# Engineering a nanobody against an ASCH domain-containing protein

The target is an ASCH domain-containing protein from the Parcubacteria group.

Target sequence: MPNKAYTLRFSKVNRDSWNAIRLGAKKIETRAATVRYREIRAGDTLAFVCGRTRFKKRARRVRIFPTVASLLRTYRVTDINPYLSSAKELRAKYDSFSKYREKIRRHGLIAIELKE

Starting nanobody, numbered sequentially along its chain: EVQLVESGGGLVQAGGSLRLSCAASGFTFSKWNMYWYRQAPGKEREWVAAIYTSGYTNYADSVKGRFTISRDNSKNTVYLQMNSLKPEDTAVYYCNVVLIYSPLRSSSYWGQGTQVTVSS

This is the structural model for those sequences.
């Protein structure tokens, strides 16, 4: 099957997370699993954009979780965000995004394991 | 001010060992995860290892089983023990910390680096 391409944008305040992906420290990207993200499959190409800079990774494995709690039964917080140390910090980070608590409740979370 | 100072680099033959140190100051060391990165000539900087405040450690696939990250909170120092060195490990090695002040504000700090050269 032909692989599709998706763009994942990072705001300036999240540049550290974007860099962690680029440099290899962060191997799992998560998003609220809204319609545009739910179609991502293993083998798809992901363009990671912050400001004018971009790089690409491939999706190795894609999973959908109904809740943050279910996500954390599979992945460590540090696998999701290497700079955070607790579930409380991860939830606070998600809450800092516009309407993300509601989006996660409605759509769940998509977790994308990354490869080169 | 935050400072990270790497040391312990040098020239070593393939198969040899080196131990890198990173002395940290200007922040509460025991509160923060610490990282090693490296940059080979002509290549992009890449992550090598992480040590978390919990004691959990993680490694890039290319160094698993050969490198060990550790920390001593009483000395504000993080270490990288590098065994079974290969020419491909030749790089400047950098210590890194990311201080998070809020979900919307963080700062990344880097040391000056220490050169590791592995000869055939």
């Amino acid at each position: 099957m032909p692989n599709k391409a998706y763009t994942l944008r990072f705001s300036k305040v999240n540049r550290d997370s974007w860099n962690a992906i680029r440099l290899g420290a962060k191997k799992i990207e998560t998003r609220a699993a809204t319609v545009r993200y739910r179609e991502i499959r293993a083998g798809d190409t992901l363009a990671f954009v912050c400001g004018r800079t971009r790089f690409k990774k491939r999706a190795r494995r894609v999973r959908i979780f109904p809740t943050v709690a279910s996500l954390l039964r599979t992945y460590r917080v540090t696998d999701i965000n290497p700079y955070l140390s607790s579930a409380k910090e991860l939830r606070a980070k998600y809450d800092s995004f516009s309407k993300y608590r509601e989006k996660i409740r409605r759509h769940g979370l998509i977790a994308i394991e990354l490869k080169e | 001010e935050v400072q990270l100072v790497e040391s312990g680099g040098g020239l070593v033959q393939a198969g040899g060992s080196l131990r890198l140190s990173c002395a940290a100051s200007g922040f509460t060391f025991s509160k923060w995860n610490m990282y090693w990165y490296r940059q080979a000539p002509g290549k992009e900087r890449e992550w090598v290892a992480a040590i978390y405040t919990s004691g959990y450690t993680n490694y890039a696939d290319s160094v698993k089983g050969r490198f060990t990250i550790s920390r001593d909170n009483s000395k504000n120092t993080v270490y990288l023990q590098m065994n079974s060195l290969k020419p491909e490990d030749t790089a400047v090695y950098y210590c890194n910390v990311v201080l998070i002040y809020s979900p919307l504000r963080s700062s990344s700090y880097w040391g000056q680096g220490t050169q590791v050269t592995v000869s055939s």

All structures and binding outcomes here are computed predictions, and none has been measured.

## Variant 1: L104R

Leu104, in the binder's CDR3, rests against the target's Ser96. With arginine in its place, predicted affinity falls sharply. No reliable pose emerges, which suggests that a long, charged side chain suits this site poorly.

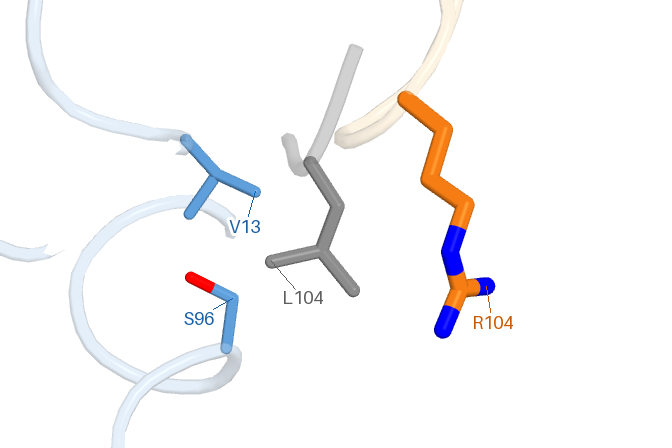
L104R overlaid on the earlier pose, with the old side chain gray, the new one orange and target residues Val13 and Ser96 blue. Here and below, any dashes link polar atoms that lie close in one sampled model; the text counts only contacts that most of the models share.

## Variant 2: S106N

This edit puts asparagine in place of CDR3's Ser106, which hydrogen-bonds to the target's Asp16. Predicted affinity falls steeply, and the binder's placement becomes uncertain. The larger amide may not fit where the hydroxyl meets the carboxylate.

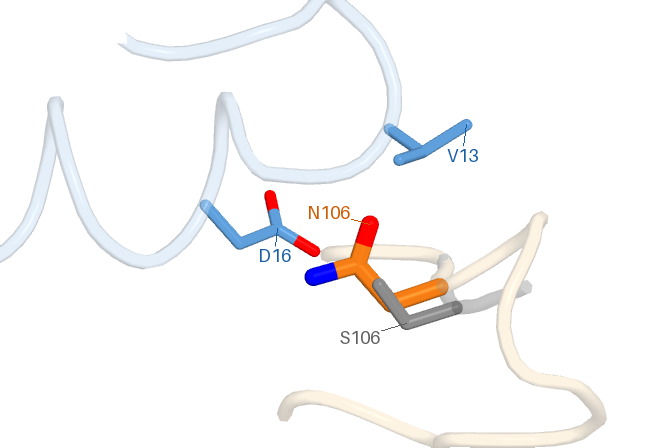
S106N overlaid on the earlier pose, near target Val13 and Asp16.

## Variant 3: I100V

Ile100 in CDR3 lies against the target's Tyr83, and valine shortens it by one carbon. Predicted affinity rises, making this the working design.

Val100 touches target Tyr83 and Leu84. Elsewhere, the binder's Glu44 gains contact with target Leu23, while its Asn33 loses a hydrogen bond to target Ser85. The smaller side chain may let the surfaces settle together.

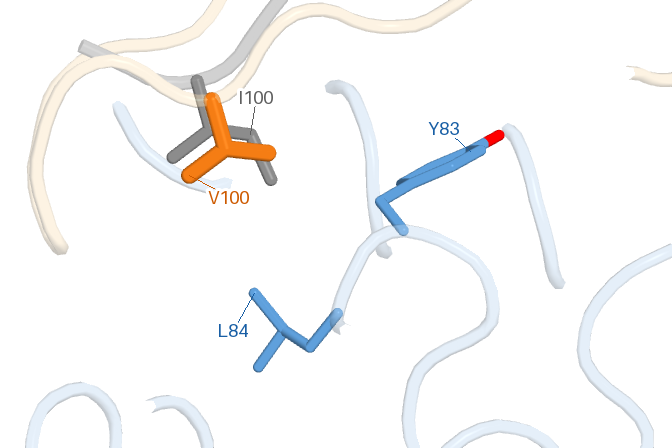
I100V beside target Tyr83 and Leu84.

## Variant 4: Y52D

Tyr52 in CDR2 covers the target's Thr78 and Pro82. When it becomes aspartate, predicted affinity falls.

Asp52 keeps the Thr78 contact and forms a salt bridge with target Arg76, and new hydrogen bonds appear elsewhere. These gains apparently do not repay the lost packing against Pro82 and between binder Glu44 and target Arg22 and Leu23.

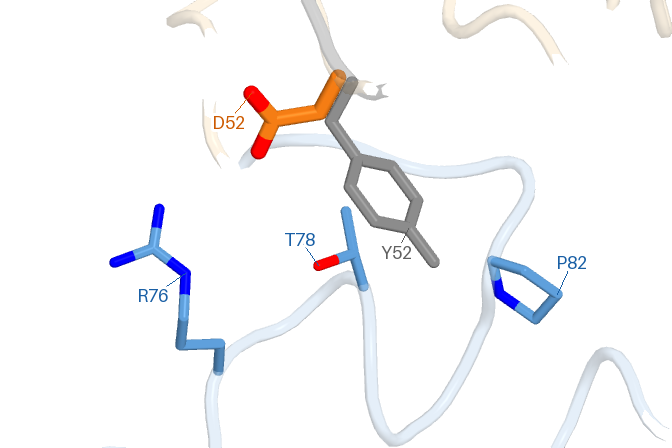
Y52D with target Arg76, Thr78 and Pro82.

## Variant 5: V100M

Methionine replaces Val100, which contacts the target's Tyr83 and Leu84. The result is a large fall in predicted affinity. Met100 retains only Tyr83, and binder Glu44 loses its packing against target Arg22 and Leu23. The longer chain may disturb how the whole binder sits.

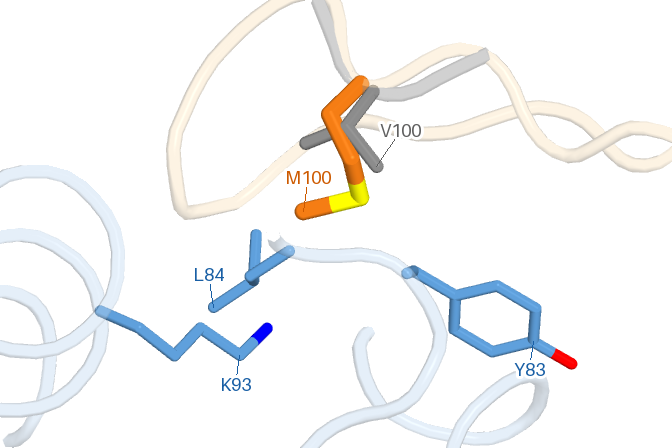
V100M near target Tyr83, Leu84 and Lys93.

## Variant 6: T53D

Thr53 in CDR2, which grazes the target's Ser85, becomes aspartate. Predicted affinity falls. Asp53 hydrogen-bonds to Ser85, and the backbone of binder Tyr59 bonds to target Lys27, so the contacts do not explain the loss. One possibility is the cost of stripping water from a carboxylate.

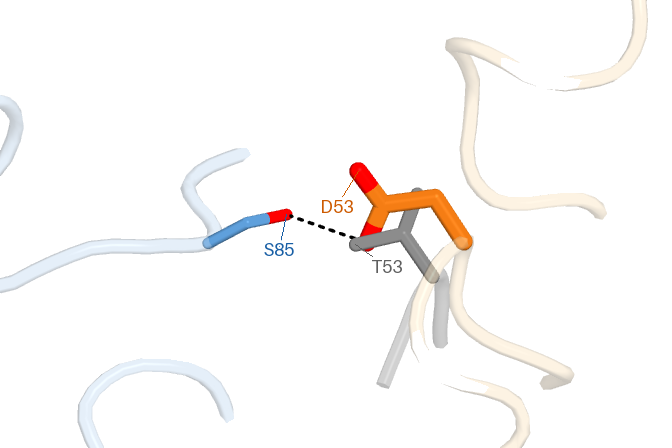
T53D beside target Ser85.

## Variant 7: N58Y

Here tyrosine replaces CDR2's Asn58, which makes only glancing contact with the target's Asp79. Predicted affinity falls a long way, leaving no dependable pose. There may be too little room for a ring.

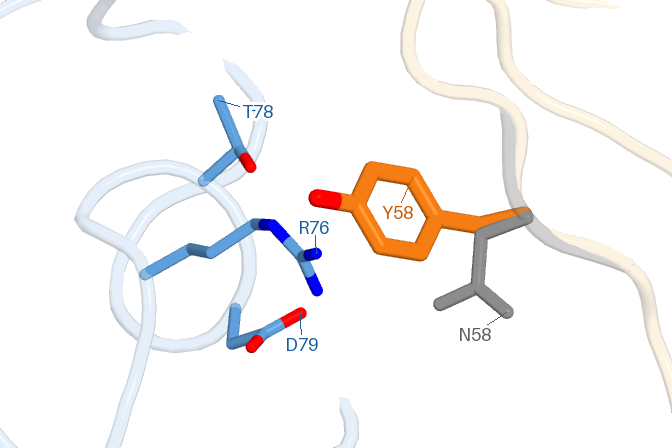
N58Y overlaid on the earlier pose, near target Arg76, Thr78 and Asp79.

## Variant 8: N33S

In the working design, CDR1's Asn33 hydrogen-bonds to the backbone of target Pro82. With serine here, predicted affinity rises, and the edit is carried forward alongside I100V.

Ser33 merely brushes Pro82, so no new contact explains the gain. A smaller residue may relieve crowding that costs more than the hydrogen bond provides.

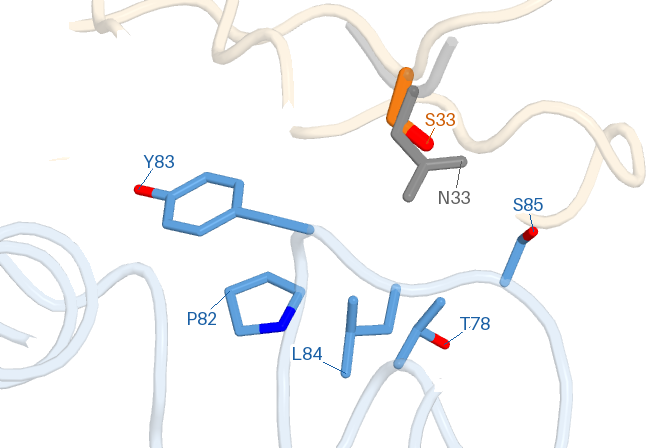
N33S with target Thr78, Pro82, Tyr83, Leu84 and Ser85.

## Variant 9: V100I

Val100, now only lightly touching the target's Tyr83 and Leu84, is changed back to isoleucine. Predicted affinity falls sharply. Ile100 presses against Tyr83, but binder Glu44 loses its packing with target Arg22 and Leu23. As with methionine, extra bulk here seems to cost contacts elsewhere.

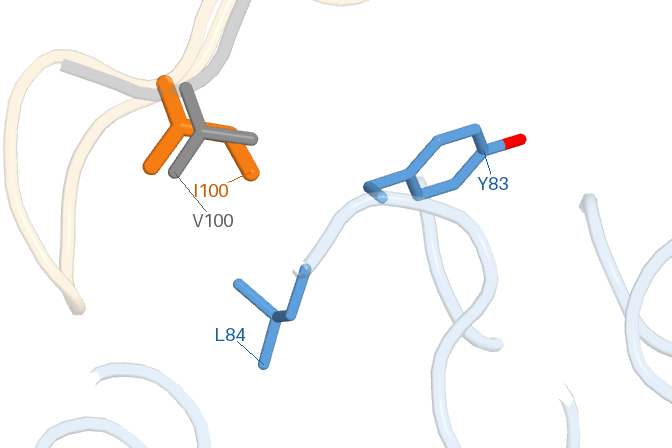
V100I beside target Tyr83 and Leu84.

## Variant 10: V98S

Val98 in CDR3 sits against the target's Asp16 and Tyr83. Substituting serine brings a steep fall in predicted affinity, and the binder cannot be placed with confidence. A small polar group probably cannot replace valine's nonpolar packing against the tyrosine.

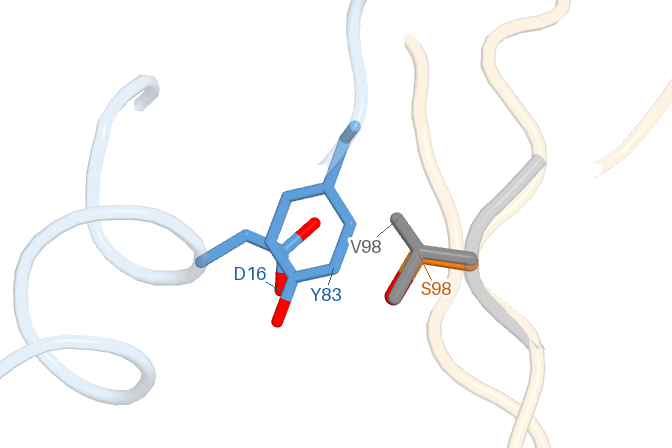
V98S overlaid on the earlier pose, near target Asp16 and Tyr83.

## Variant 11: P103L

CDR3's Pro103 contacts the target's Ala92 and Lys93, and its backbone hydrogen-bonds to Lys93. With leucine, predicted affinity falls. Leu103 keeps these interactions, but neighboring Leu104 loses contact with target Ser96. Proline's rigidity may hold the loop in the shape that presents Leu104.

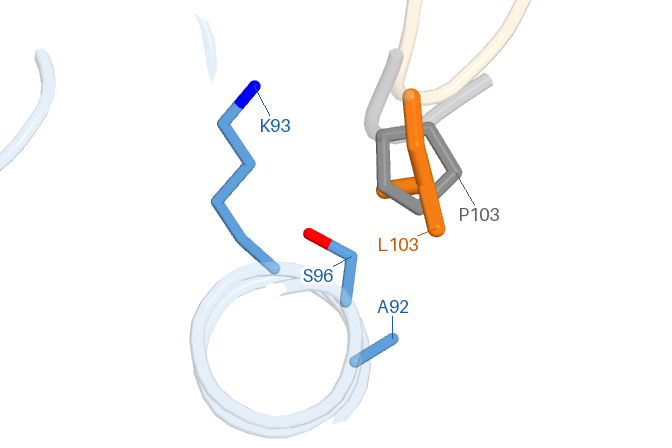
P103L with target Ala92, Lys93 and Ser96.

## Variant 12: Y56R

Arginine replaces CDR2's Tyr56, which lies against the target's Arg76 and hydrogen-bonds to it. Predicted affinity is about unchanged, and the working design keeps tyrosine.

Arg56 gains a hydrogen bond to target Thr78 and a salt bridge with target Asp79. However, it brings positive charge close to Arg76, and binder Tyr52 loses contact with target Pro82. These effects plausibly cancel.

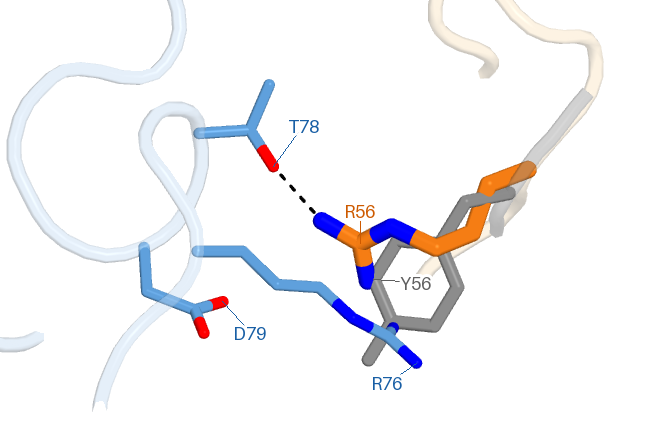
Y56R with target Arg76, Thr78 and Asp79.

## Variant 13: Y35K

Tyr35 in CDR1 nestles against the target's Pro82 and Tyr83 and hydrogen-bonds to the Pro82 backbone. On changing it to lysine, predicted affinity falls sharply.

The binder adopts a different pose, with Lys35 bonding to the Tyr83 backbone and forming a salt bridge with target Glu89. The original, largely nonpolar patch probably accommodates charge poorly.

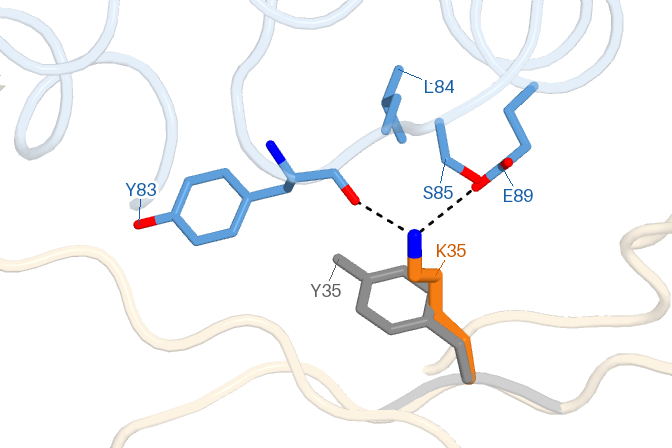
Y35K with the old binder overlaid on the new pose, near target Tyr83, Leu84, Ser85 and Glu89.

## Variant 14: Y52K

Tyr52, the binder's contact with target Thr78 and Pro82, now becomes lysine. Predicted affinity falls steeply. The pose shifts, and Lys52 finds no stable partner. Losing the ring probably hurts, and repulsion from target Arg76 may explain why lysine fares worse than aspartate.

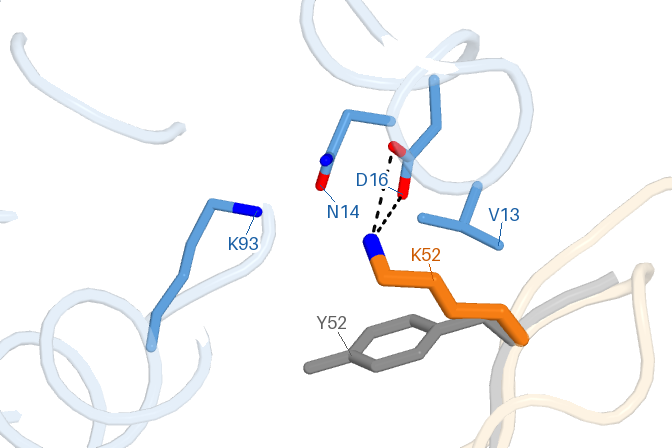
Y52K with the old binder overlaid on the new pose, near target Val13, Asn14, Asp16 and Lys93.

## Variant 15: Y35F

Phenylalanine removes the hydroxyl through which Tyr35 bonds to the backbone of target Pro82. Predicted affinity rises, and the edit joins the working design.

Phe35 still lies against target Pro82 and Tyr83. The ring appears to supply the useful contact, whereas burying the hydroxyl may cost more than its bond returns.

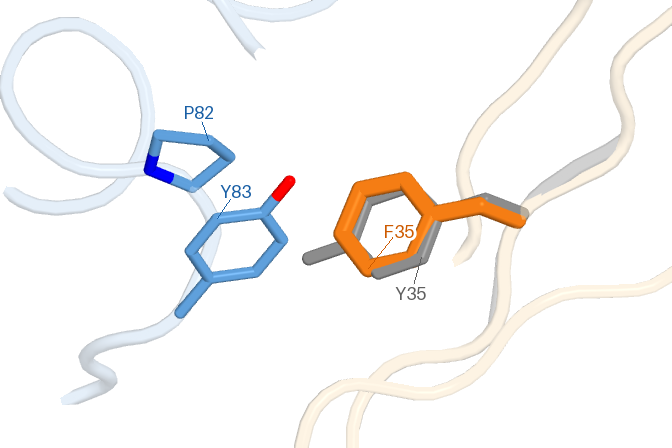
Y35F beside target Pro82 and Tyr83.

## Variant 16: S33I

Isoleucine replaces Ser33, which just reaches the target's Pro82. A large fall in predicted affinity follows. Ile33 contacts target Asp16 and Tyr83 in a different pose, suggesting that the earlier arrangement has no room for it.

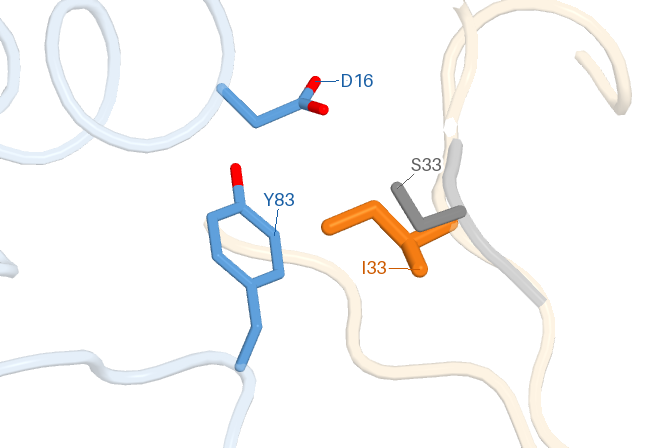
S33I with the old binder overlaid on the new pose, near target Asp16 and Tyr83.

## Variant 17: Y52I

Tyr52, resting on the target's Thr78 and Pro82, is exchanged for isoleucine. Predicted affinity falls. Ile52 reaches only Thr78, so hydrophobic character alone seems insufficient without the ring's breadth.

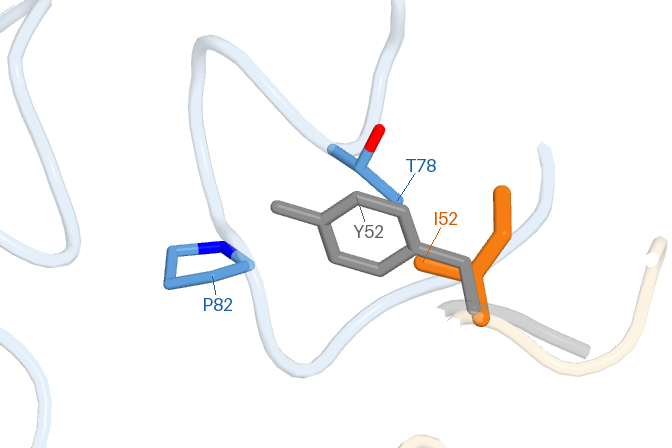
Y52I beside target Thr78 and Pro82.

## Variant 18: F35M

Phe35 contacts the target's Pro82 and Tyr83. With methionine, predicted affinity holds roughly steady, and the working design retains phenylalanine. Met35 keeps both contacts and adds target Ala25, suggesting that this site needs nonpolar bulk more than aromaticity.

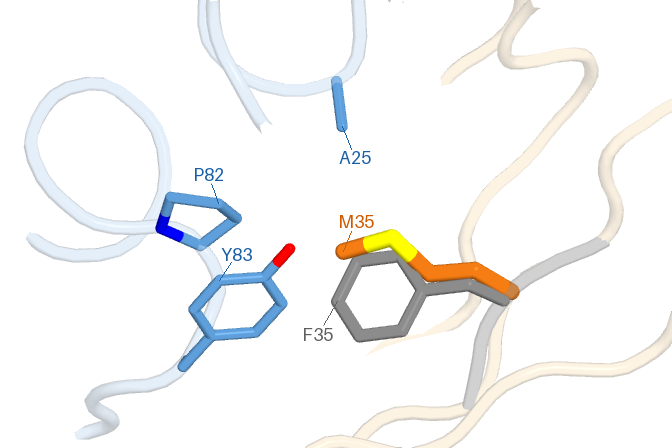
F35M with target Ala25, Pro82 and Tyr83.

## Variant 19: S33T

Threonine adds a methyl group to Ser33, which skims the target's Pro82. Predicted affinity falls. Thr33 makes the same faint contact, which leaves the loss unexplained, although a preference for small size fits every residue tried here.

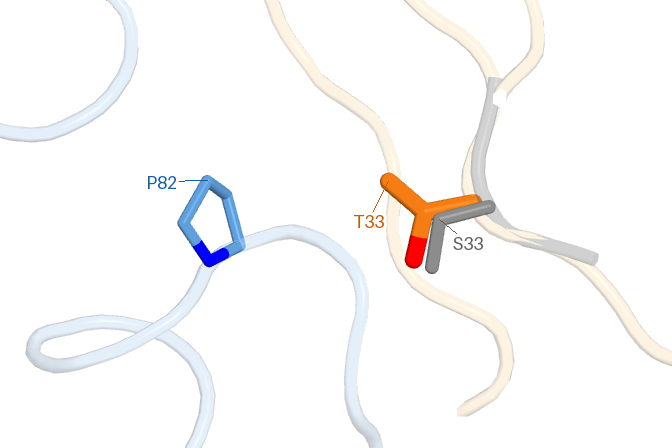
S33T beside target Pro82.

## The final design

The best design is variant 15, which combines I100V, N33S and Y35F. Its predicted affinity is far above that of the starting nanobody, and its interface is modelled with confidence.

Final sequence: EVQLVESGGGLVQAGGSLRLSCAASGFTFSKWSMFWYRQAPGKEREWVAAIYTSGYTNYADSVKGRFTISRDNSKNTVYLQMNSLKPEDTAVYYCNVVLVYSPLRSSSYWGQGTQVTVSS

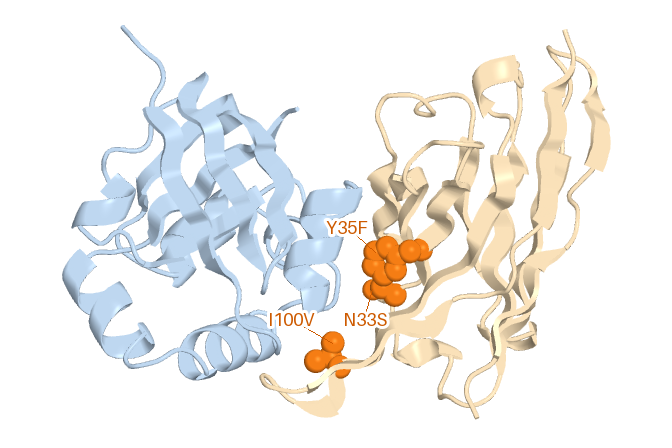
The final complex, with the target pale blue, the binder pale orange and the side chains changed by I100V, N33S and Y35F as orange spheres.

## What this target wants from a binder

The predictions favor nonpolar packing around the target's Pro82 and Tyr83. On the binder, that means phenylalanine or methionine at 35, valine at 98 and tyrosine at 52, with compact neighbors: serine at 33 and valine at 100.

In CDR3, they favor keeping Pro103 against target Ala92 and Lys93, Leu104 against target Ser96, and Ser106 bonded to target Asp16. Binder position 56 accepts tyrosine or arginine. Framework residues Tyr37, Glu44 and Trp47 hold the target's stretch from Arg22 to Ala25, though no variant tests them directly.

The predictions disfavor added bulk at binder positions 33, 58, 100 and 106, serine at 98, and the charged residues tried at 35, 52, 53 and 104. New hydrogen bonds and salt bridges are a poor guide here: every retained edit makes a side chain smaller, apparently improving the fit.